Client: Which surface of the target does this nanobody cover? The target is a bacterial YgiT-type zinc finger domain-containing protein.

Target sequence: MKCLYCDGQMERKLSTYTINRKGFHLYLEEIPAYVCTRCGEKAYDEDEVESIQNMIKKLEEDISKVRATI

Starting nanobody: QVQLVESGGGLVQAGGSLRLSCAVSGRTDNIYQMGWFRQAPGKEREFVATIRWSDGRTLYADSVKGRFTISRDTAKNMVFLQMNSLKIEDTALYYCAVIELDGGFYFRSPRLYDYWGQGTQVTVSS

The predicted pose of the binder on its target:
Amino acid sequence: MKCLYCDGQMERKLSTYTINRKGFHLYLEEIPAYVCTRCGEKAYDEDEVESIQNMIKKLEEDISKVRATI
Amino acid sequence: QVQLVESGGGLVQAGGSLRLSCAVSGRTDNIYQMGWFRQAPGKEREFVATIRWSDGRTLYADSVKGRFTISRDTAKNMVFLQMNSLKIEDTALYYCAVIELDGGFYFRSPRLYDYWGQGTQVTVSS
């Protein structure tokens, strides 16, 4: 796989993905990523991003329910 | 909740130019990436261009490269598409879309975009 920015080779590695939102912060350890060996730019597989997006949406929904019960 | 409103579509002759605008309102703190997609009748929605919000880096579909330019105004929460040298095959409903999730690369897949506008029609005549 080639880097979209510099045309360098991408390396498959585990990385920490950090998400910061109003009301919570999330650290996802050992998430597979592609890291450019030339420029260091990181990329994530579309399926992995979609899974994280769905998890975040579910989490936001659940937090809202907890807050509403008070 | 994020709302997207496109404008600037219309009827134009082949070889002409149009500039599309997209205004983002509501929750704008989490804009990671914005993009333009288009859909012609009887076809699937296709990627046109995308721009990363933090640094302005862009990616284009091969069919529009060199003719279309995506840009952004982070102060006004707007994204633009300058379309030059328009062709009949550029006729489509053009959608603006946004991704809120921080990722490393630009995403071409419509399924990763969280919010969509209602679209603006571009019609290119001979």

Consultant: It covers a loop around target Leu4 and Tyr5, strands carrying target Arg21 and Glu41, and a helix face from target Glu46 to Lys57. All structures and outcomes here are computed predictions, not measurements. Numbering is sequential along each chain, and residues are the binder's unless assigned to the target.

Client: Does the nanobody bind better with Gly104Asn in CDR3?

Consultant: No, predicted binding is about the same. Glycine only grazes target Lys42 and Ala43. Asparagine rests against that lysine, without evident benefit.

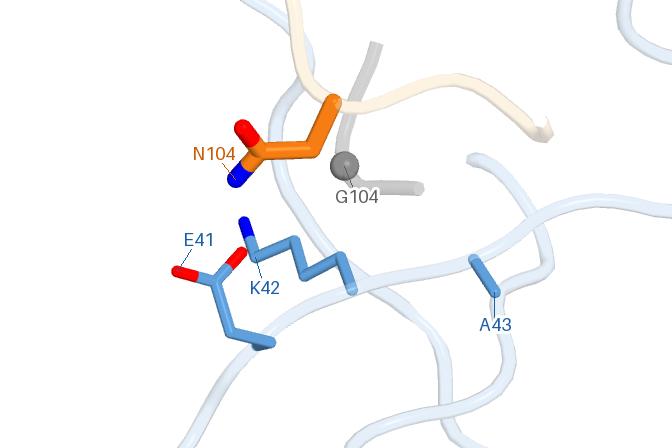
Gly104Asn, with the old residue gray, the new orange, and target Glu41, Lys42 and Ala43 blue. Here and below, any dashes link polar atoms that lie close in one sampled model; the description keeps to bonds found in a majority of the models.

Client: Should I prioritize Phe107Asn in CDR3?

Consultant: No particular reason; predicted binding is unchanged. The ring's contact with target Val49 disappears and asparagine finds no lasting partner, so that packing seems dispensable.

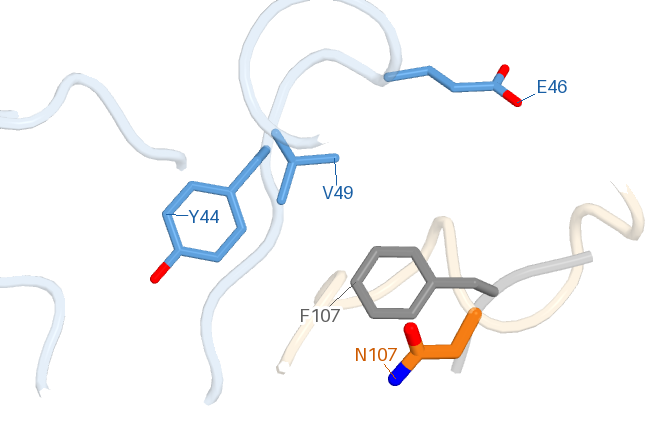
Phe107Asn beside target Tyr44, Glu46 and Val49.

Client: Which way does affinity move with Asp102Glu/Tyr106Ile/Arg111Tyr in CDR3?

Consultant: Downward, in the prediction, with no reliable placement. Originally, Asp102 and Tyr106 hydrogen-bond to target Tyr17 and Tyr5, while Arg111 pairs with target Asp47 and Glu50. Removing that positive charge may hurt, but the trial doesn't isolate it.

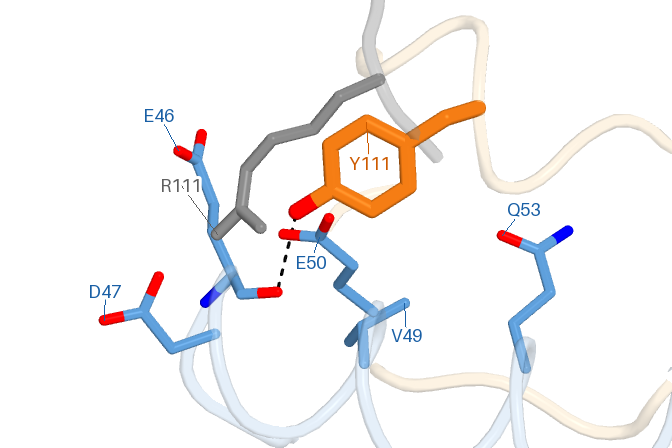
Arg111Tyr near target Glu46, Asp47 and Glu50.

Client: Is binding better with Leu112Phe in CDR3?

Consultant: No, it is modelled as about the same. Both hydrophobic side chains lie against target Glu46, Val49 and Glu50. Gains elsewhere may offset Arg111 losing its salt bridge to target Asp47.

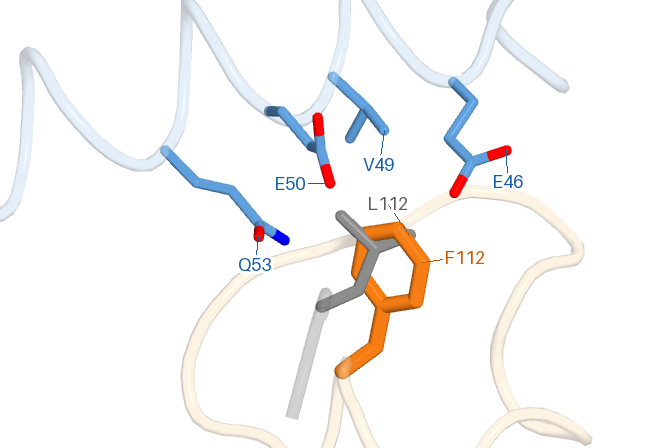
Leu112Phe beside target Glu46, Val49 and Glu50.

Client: Does Tyr106Arg deserve priority?

Consultant: Not particularly; expected binding is unchanged. The position trades packing and a hydrogen bond with target Tyr5 for contact with target Val49 and a salt bridge to target Glu46.

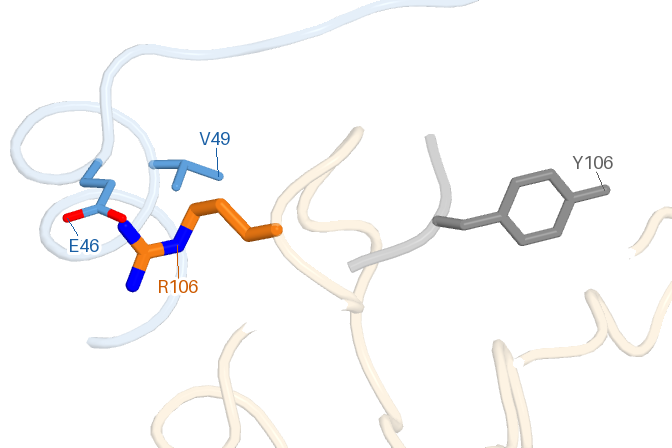
Tyr106Arg near target Glu46 and Val49, with the old binder laid onto the new pose.

Client: Where does affinity go with Arg57Ile/Phe107Val/Asp114Trp?

Consultant: Nowhere; the prediction stays put. In CDR2, isoleucine keeps arginine's contact with target Tyr5. In CDR3, Val107 lets go of target Val49, and Trp114 replaces a salt bridge to target Lys57 with packing against target Gln53 and Lys57.

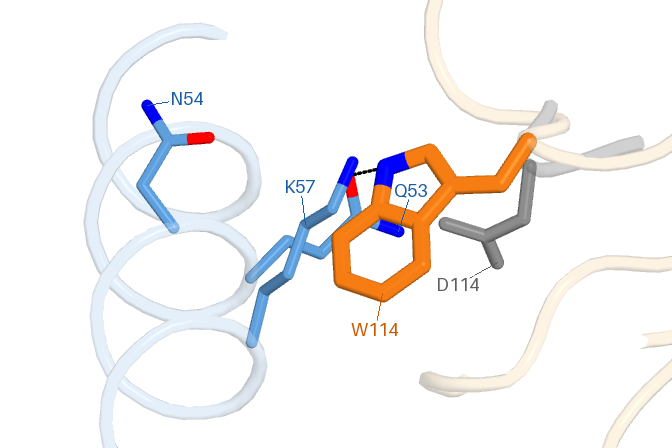
Asp114Trp beside target Gln53, Asn54 and Lys57.

Client: Does Arg57Lys/Gly103Glu/Gly104Asp improve binding?

Consultant: No, predicted binding is worse, and the pose is uncertain. Arg57 originally touches target Tyr5, while the glycines skim target Tyr17 and Lys42 through Tyr44. Acidic side chains might crowd or stiffen this turn, though no single change can be blamed.

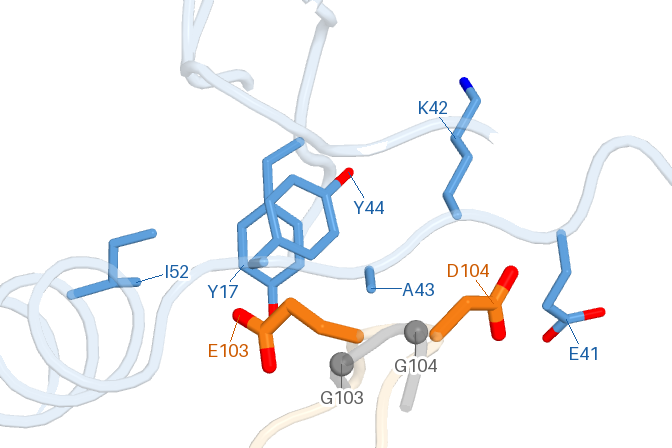
Gly103Glu/Gly104Asp laid onto the earlier pose, near target Tyr17, Lys42 and Tyr44.

Client: Should I prioritize Arg52Pro/Arg57Phe/Leu112Met?

Consultant: No, deprioritize it; predicted binding falls. The replaced residues contact target Glu41, Tyr5 and the helix, respectively, and their successors cannot be placed reliably. Proline removes Arg52's charge and might distort CDR2.

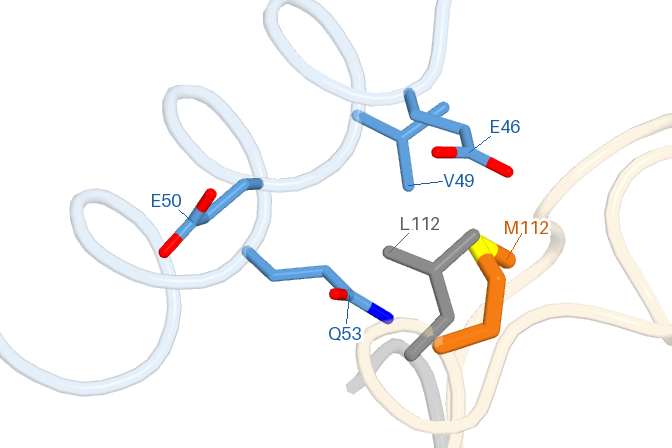
Leu112Met near target Glu46, Val49 and Glu50.

Client: Which direction does affinity take with Tyr106Asp/Phe107Asn/Arg108Pro?

Consultant: Upward, by a large predicted margin, making this the best design so far. Where Tyr106 meets only target Tyr5, Asp106 nestles against target Cys3, Leu4, Met10 and Ala43, previously Phe105's site. It hydrogen-bonds to the backbone of target Leu4 and Tyr5, plausibly because backbone NH groups suit a carboxylate, and pairs backbones with target Lys42.

Asn107 exchanges packing on target Val49 for a bond to target Tyr44's backbone. Pro108 touches target Leu4, where arginine has no steady partner. Phe107Asn alone is neutral, so the gain seems to need one or both of the others. All three carry forward.

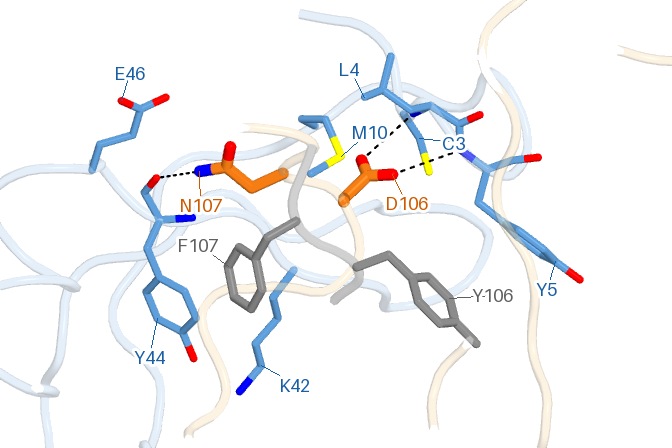
Tyr106Asp/Phe107Asn near target Leu4, Tyr5 and Tyr44, with the old binder laid onto the new pose.

Client: Does that design bind better with Asn30Gln/Arg57Pro/Asp106Glu?

Consultant: No, it is predicted to be far worse. In CDR1, Gln30 preserves the hydrogen bond to target Arg21. However, proline removes a salt bridge that Arg57 now makes with target Glu41, and Glu106 loses target Tyr5, Met10, Lys42 and Ala43, perhaps being too long.

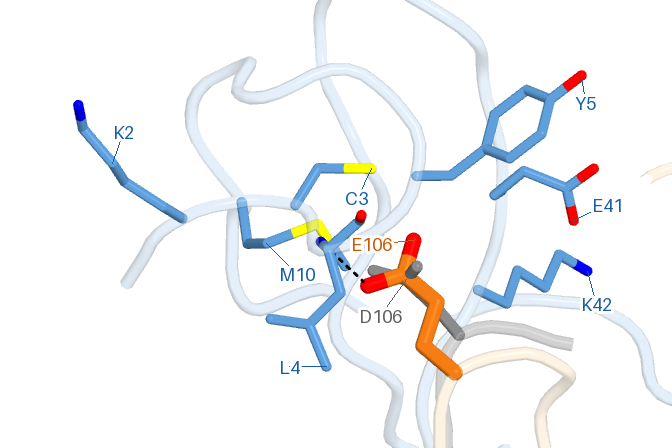
Asp106Glu beside target Cys3, Leu4 and Tyr5.

Client: Is Arg57Tyr/Leu101Phe/Asp114Met one to prioritize?

Consultant: No; expected binding falls steeply, leaving no dependable pose. The charges pairing with target Glu41 and Lys57 both vanish, and phenylalanine may fit poorly where CDR3's Leu101 sits between target Ile19 and the helix.

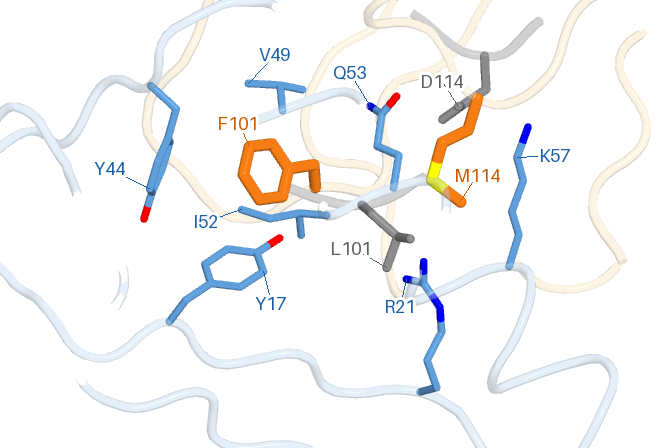
Leu101Phe/Asp114Met near target Arg21, Gln53 and Lys57.

Client: How does affinity move with Asn30Glu/Phe105Asn/Asp106Glu?

Consultant: Sharply downward, as modelled. Glu30 turns a hydrogen bond with target Arg21 into a salt bridge but approaches the like-charged target Glu60. Asn105 loses the ring's packing on target Glu41, and Glu106 again lacks aspartate's bonds to target Tyr5 and Lys42. Any could contribute.

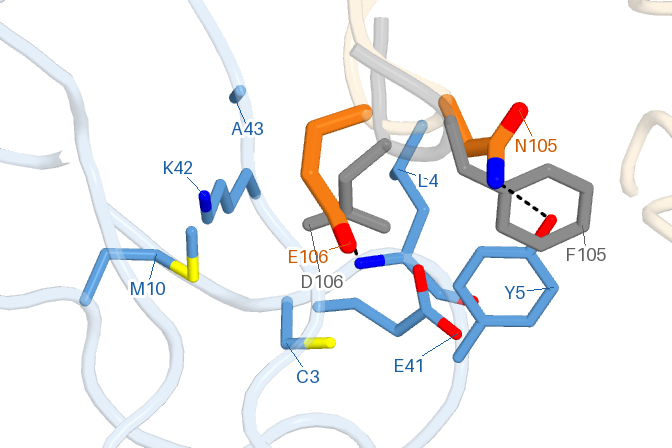
Phe105Asn/Asp106Glu beside target Leu4, Tyr5 and Lys42.

Client: Is binding better with Asp102Ser/Asp106Leu/Arg111Asp?

Consultant: No, far worse in the prediction, with no trustworthy pose. Asp102's contact with target Tyr17 may suffer, and leucine's side chain cannot hydrogen-bond. Asp111 puts negative charge where arginine pairs with target Glu46, Asp47 and Glu50, probably inviting repulsion.

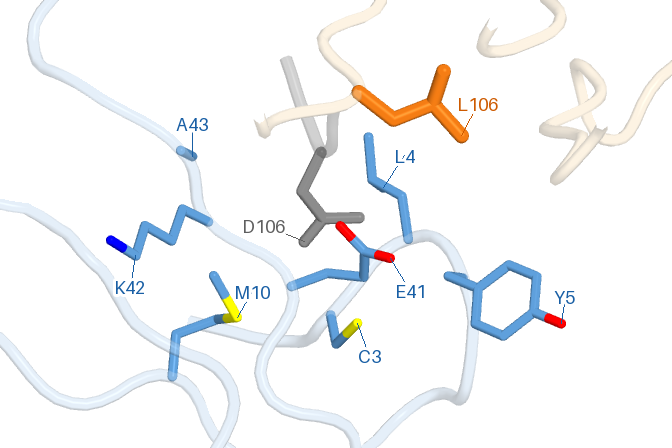
Asp106Leu laid onto the earlier pose, near target Cys3, Leu4 and Met10.

Client: Should I prioritize Arg57Met alone?

Consultant: No, deprioritize it; predicted binding drops sharply and the placement becomes uncertain. Methionine might still cover target Tyr5 but cannot form a salt bridge with target Glu41. The starting design lacks that bridge from Arg57, which may explain why it tolerates isoleucine.

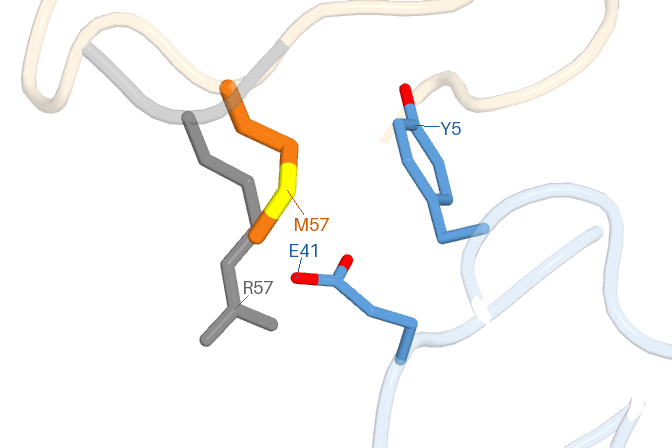
Arg57Met beside target Tyr5 and Glu41.

Client: Which way does affinity go with Arg52Ile?

Consultant: Far downward, by prediction. Arg52 also pairs with target Glu41, and with uncharged isoleucine no convincing pose emerges. This suggests that neither arginine can cover for the other.

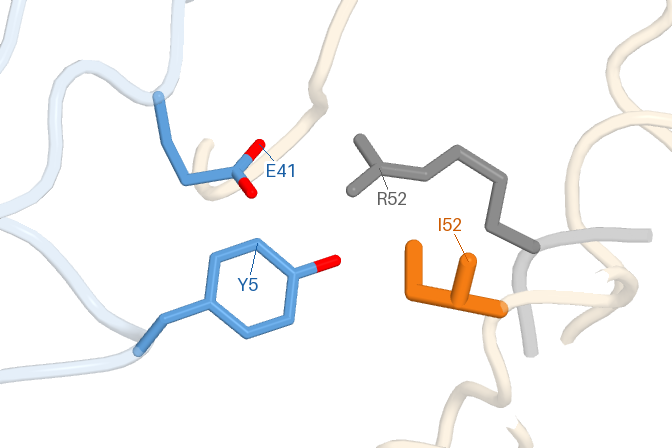
Arg52Ile beside target Tyr5 and Glu41.

Client: Does it bind better with Ile99Leu in CDR3?

Consultant: Yes, predicted binding is better, and the change joins the best design so far. Either isomer only brushes target Gln53. Leu112 gains contact with target Glu50, but the contacts don't clearly explain the improvement.

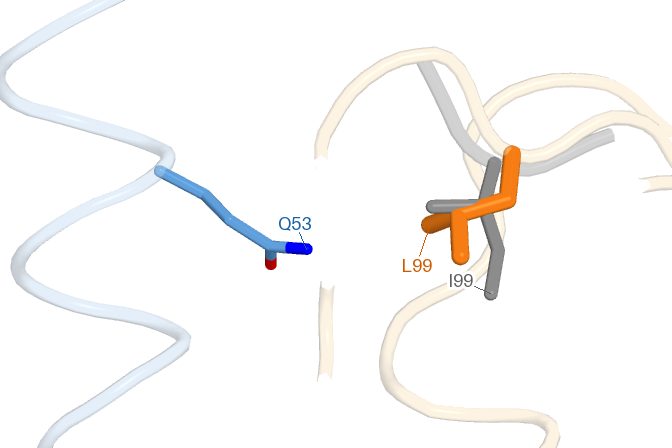
Ile99Leu near target Gln53.

Client: Should Ser109Asp in CDR3 get priority?

Consultant: No; computed binding falls a long way. Serine hydrogen-bonds to target Glu46, whereas aspartate brings a like charge close. Repulsion probably unsettles the loop, since Asp106 and Asn107 lose their bonds to the backbone of target Lys42 and Tyr44.

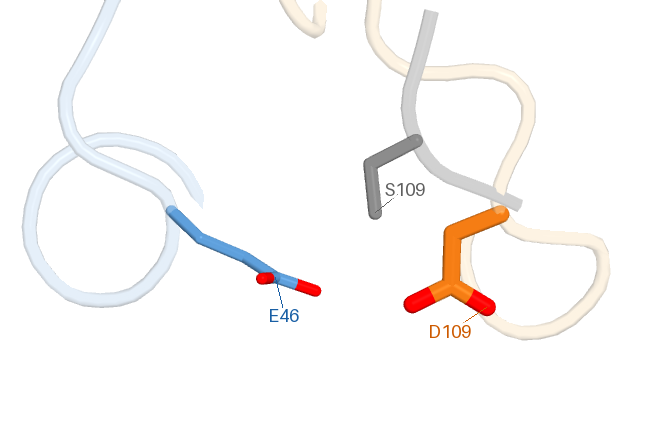
Ser109Asp beside target Glu46.

Client: Where does affinity move with Thr58Ala/Leu99Gly/Asp106Leu?

Consultant: Steeply downward, in the prediction. CDR2 position 58 hardly reaches target Tyr5 either way, and Gly99 loses a faint touch on target Gln53. Leu106 leaves target Cys3 and Met10 and loses the backbone bond to target Lys42. That shift or glycine's flexibility could be responsible.

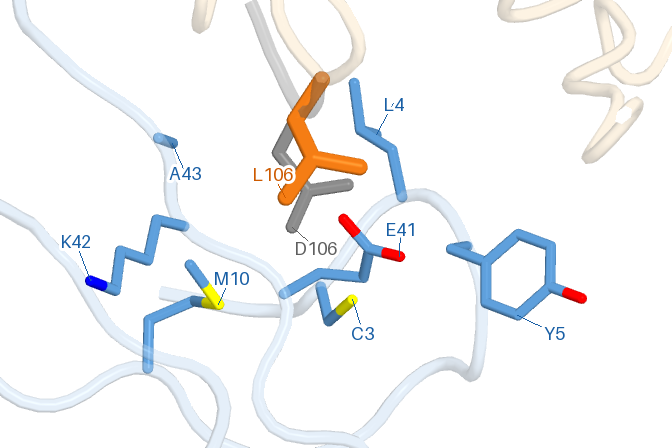
Asp106Leu near target Glu41, Lys42 and Ala43.

Client: Which design is best overall?

Consultant: The one carrying Ile99Leu/Tyr106Asp/Phe107Asn/Arg108Pro, predicted to bind far better than the start, with a confidently modelled interface.

Its sequence: QVQLVESGGGLVQAGGSLRLSCAVSGRTDNIYQMGWFRQAPGKEREFVATIRWSDGRTLYADSVKGRFTISRDTAKNMVFLQMNSLKIEDTALYYCAVLELDGGFDNPSPRLYDYWGQGTQVTVSS

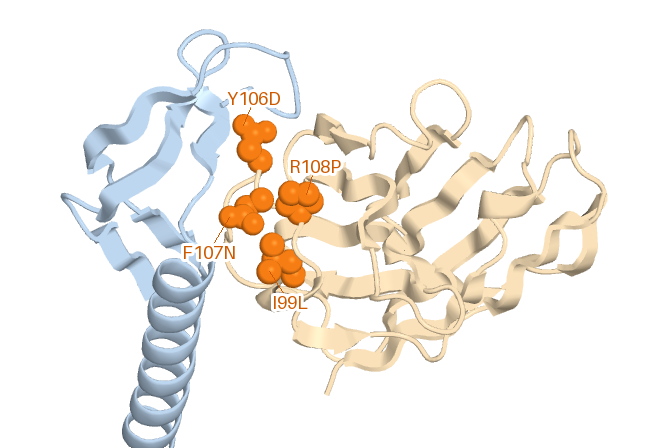
The whole final complex, target pale blue and binder pale orange, with side chains that differ from the start as orange spheres.

Client: So what does this target want from a binder?

Consultant: The predictions favor a CDR3 that engages the target's backbone, with short, acidic Asp106, polar Asn107 and rigid Pro108 taken as a set. Around them, hydrophobic Leu101 and Leu112 lie on the helix and Phe105 covers target Tyr5. Leucine is preferred at 99.

They also favor complementing the target's acids: Arg52 and Arg57 at target Glu41, a neutral hydrogen-bonding Ser109 at target Glu46, and Arg111 at the helix's acidic patch.

Avoid removing either CDR2 arginine or putting an acid at 109. Glutamate and leucine at 106 also look unfavorable, though they appear only alongside other changes.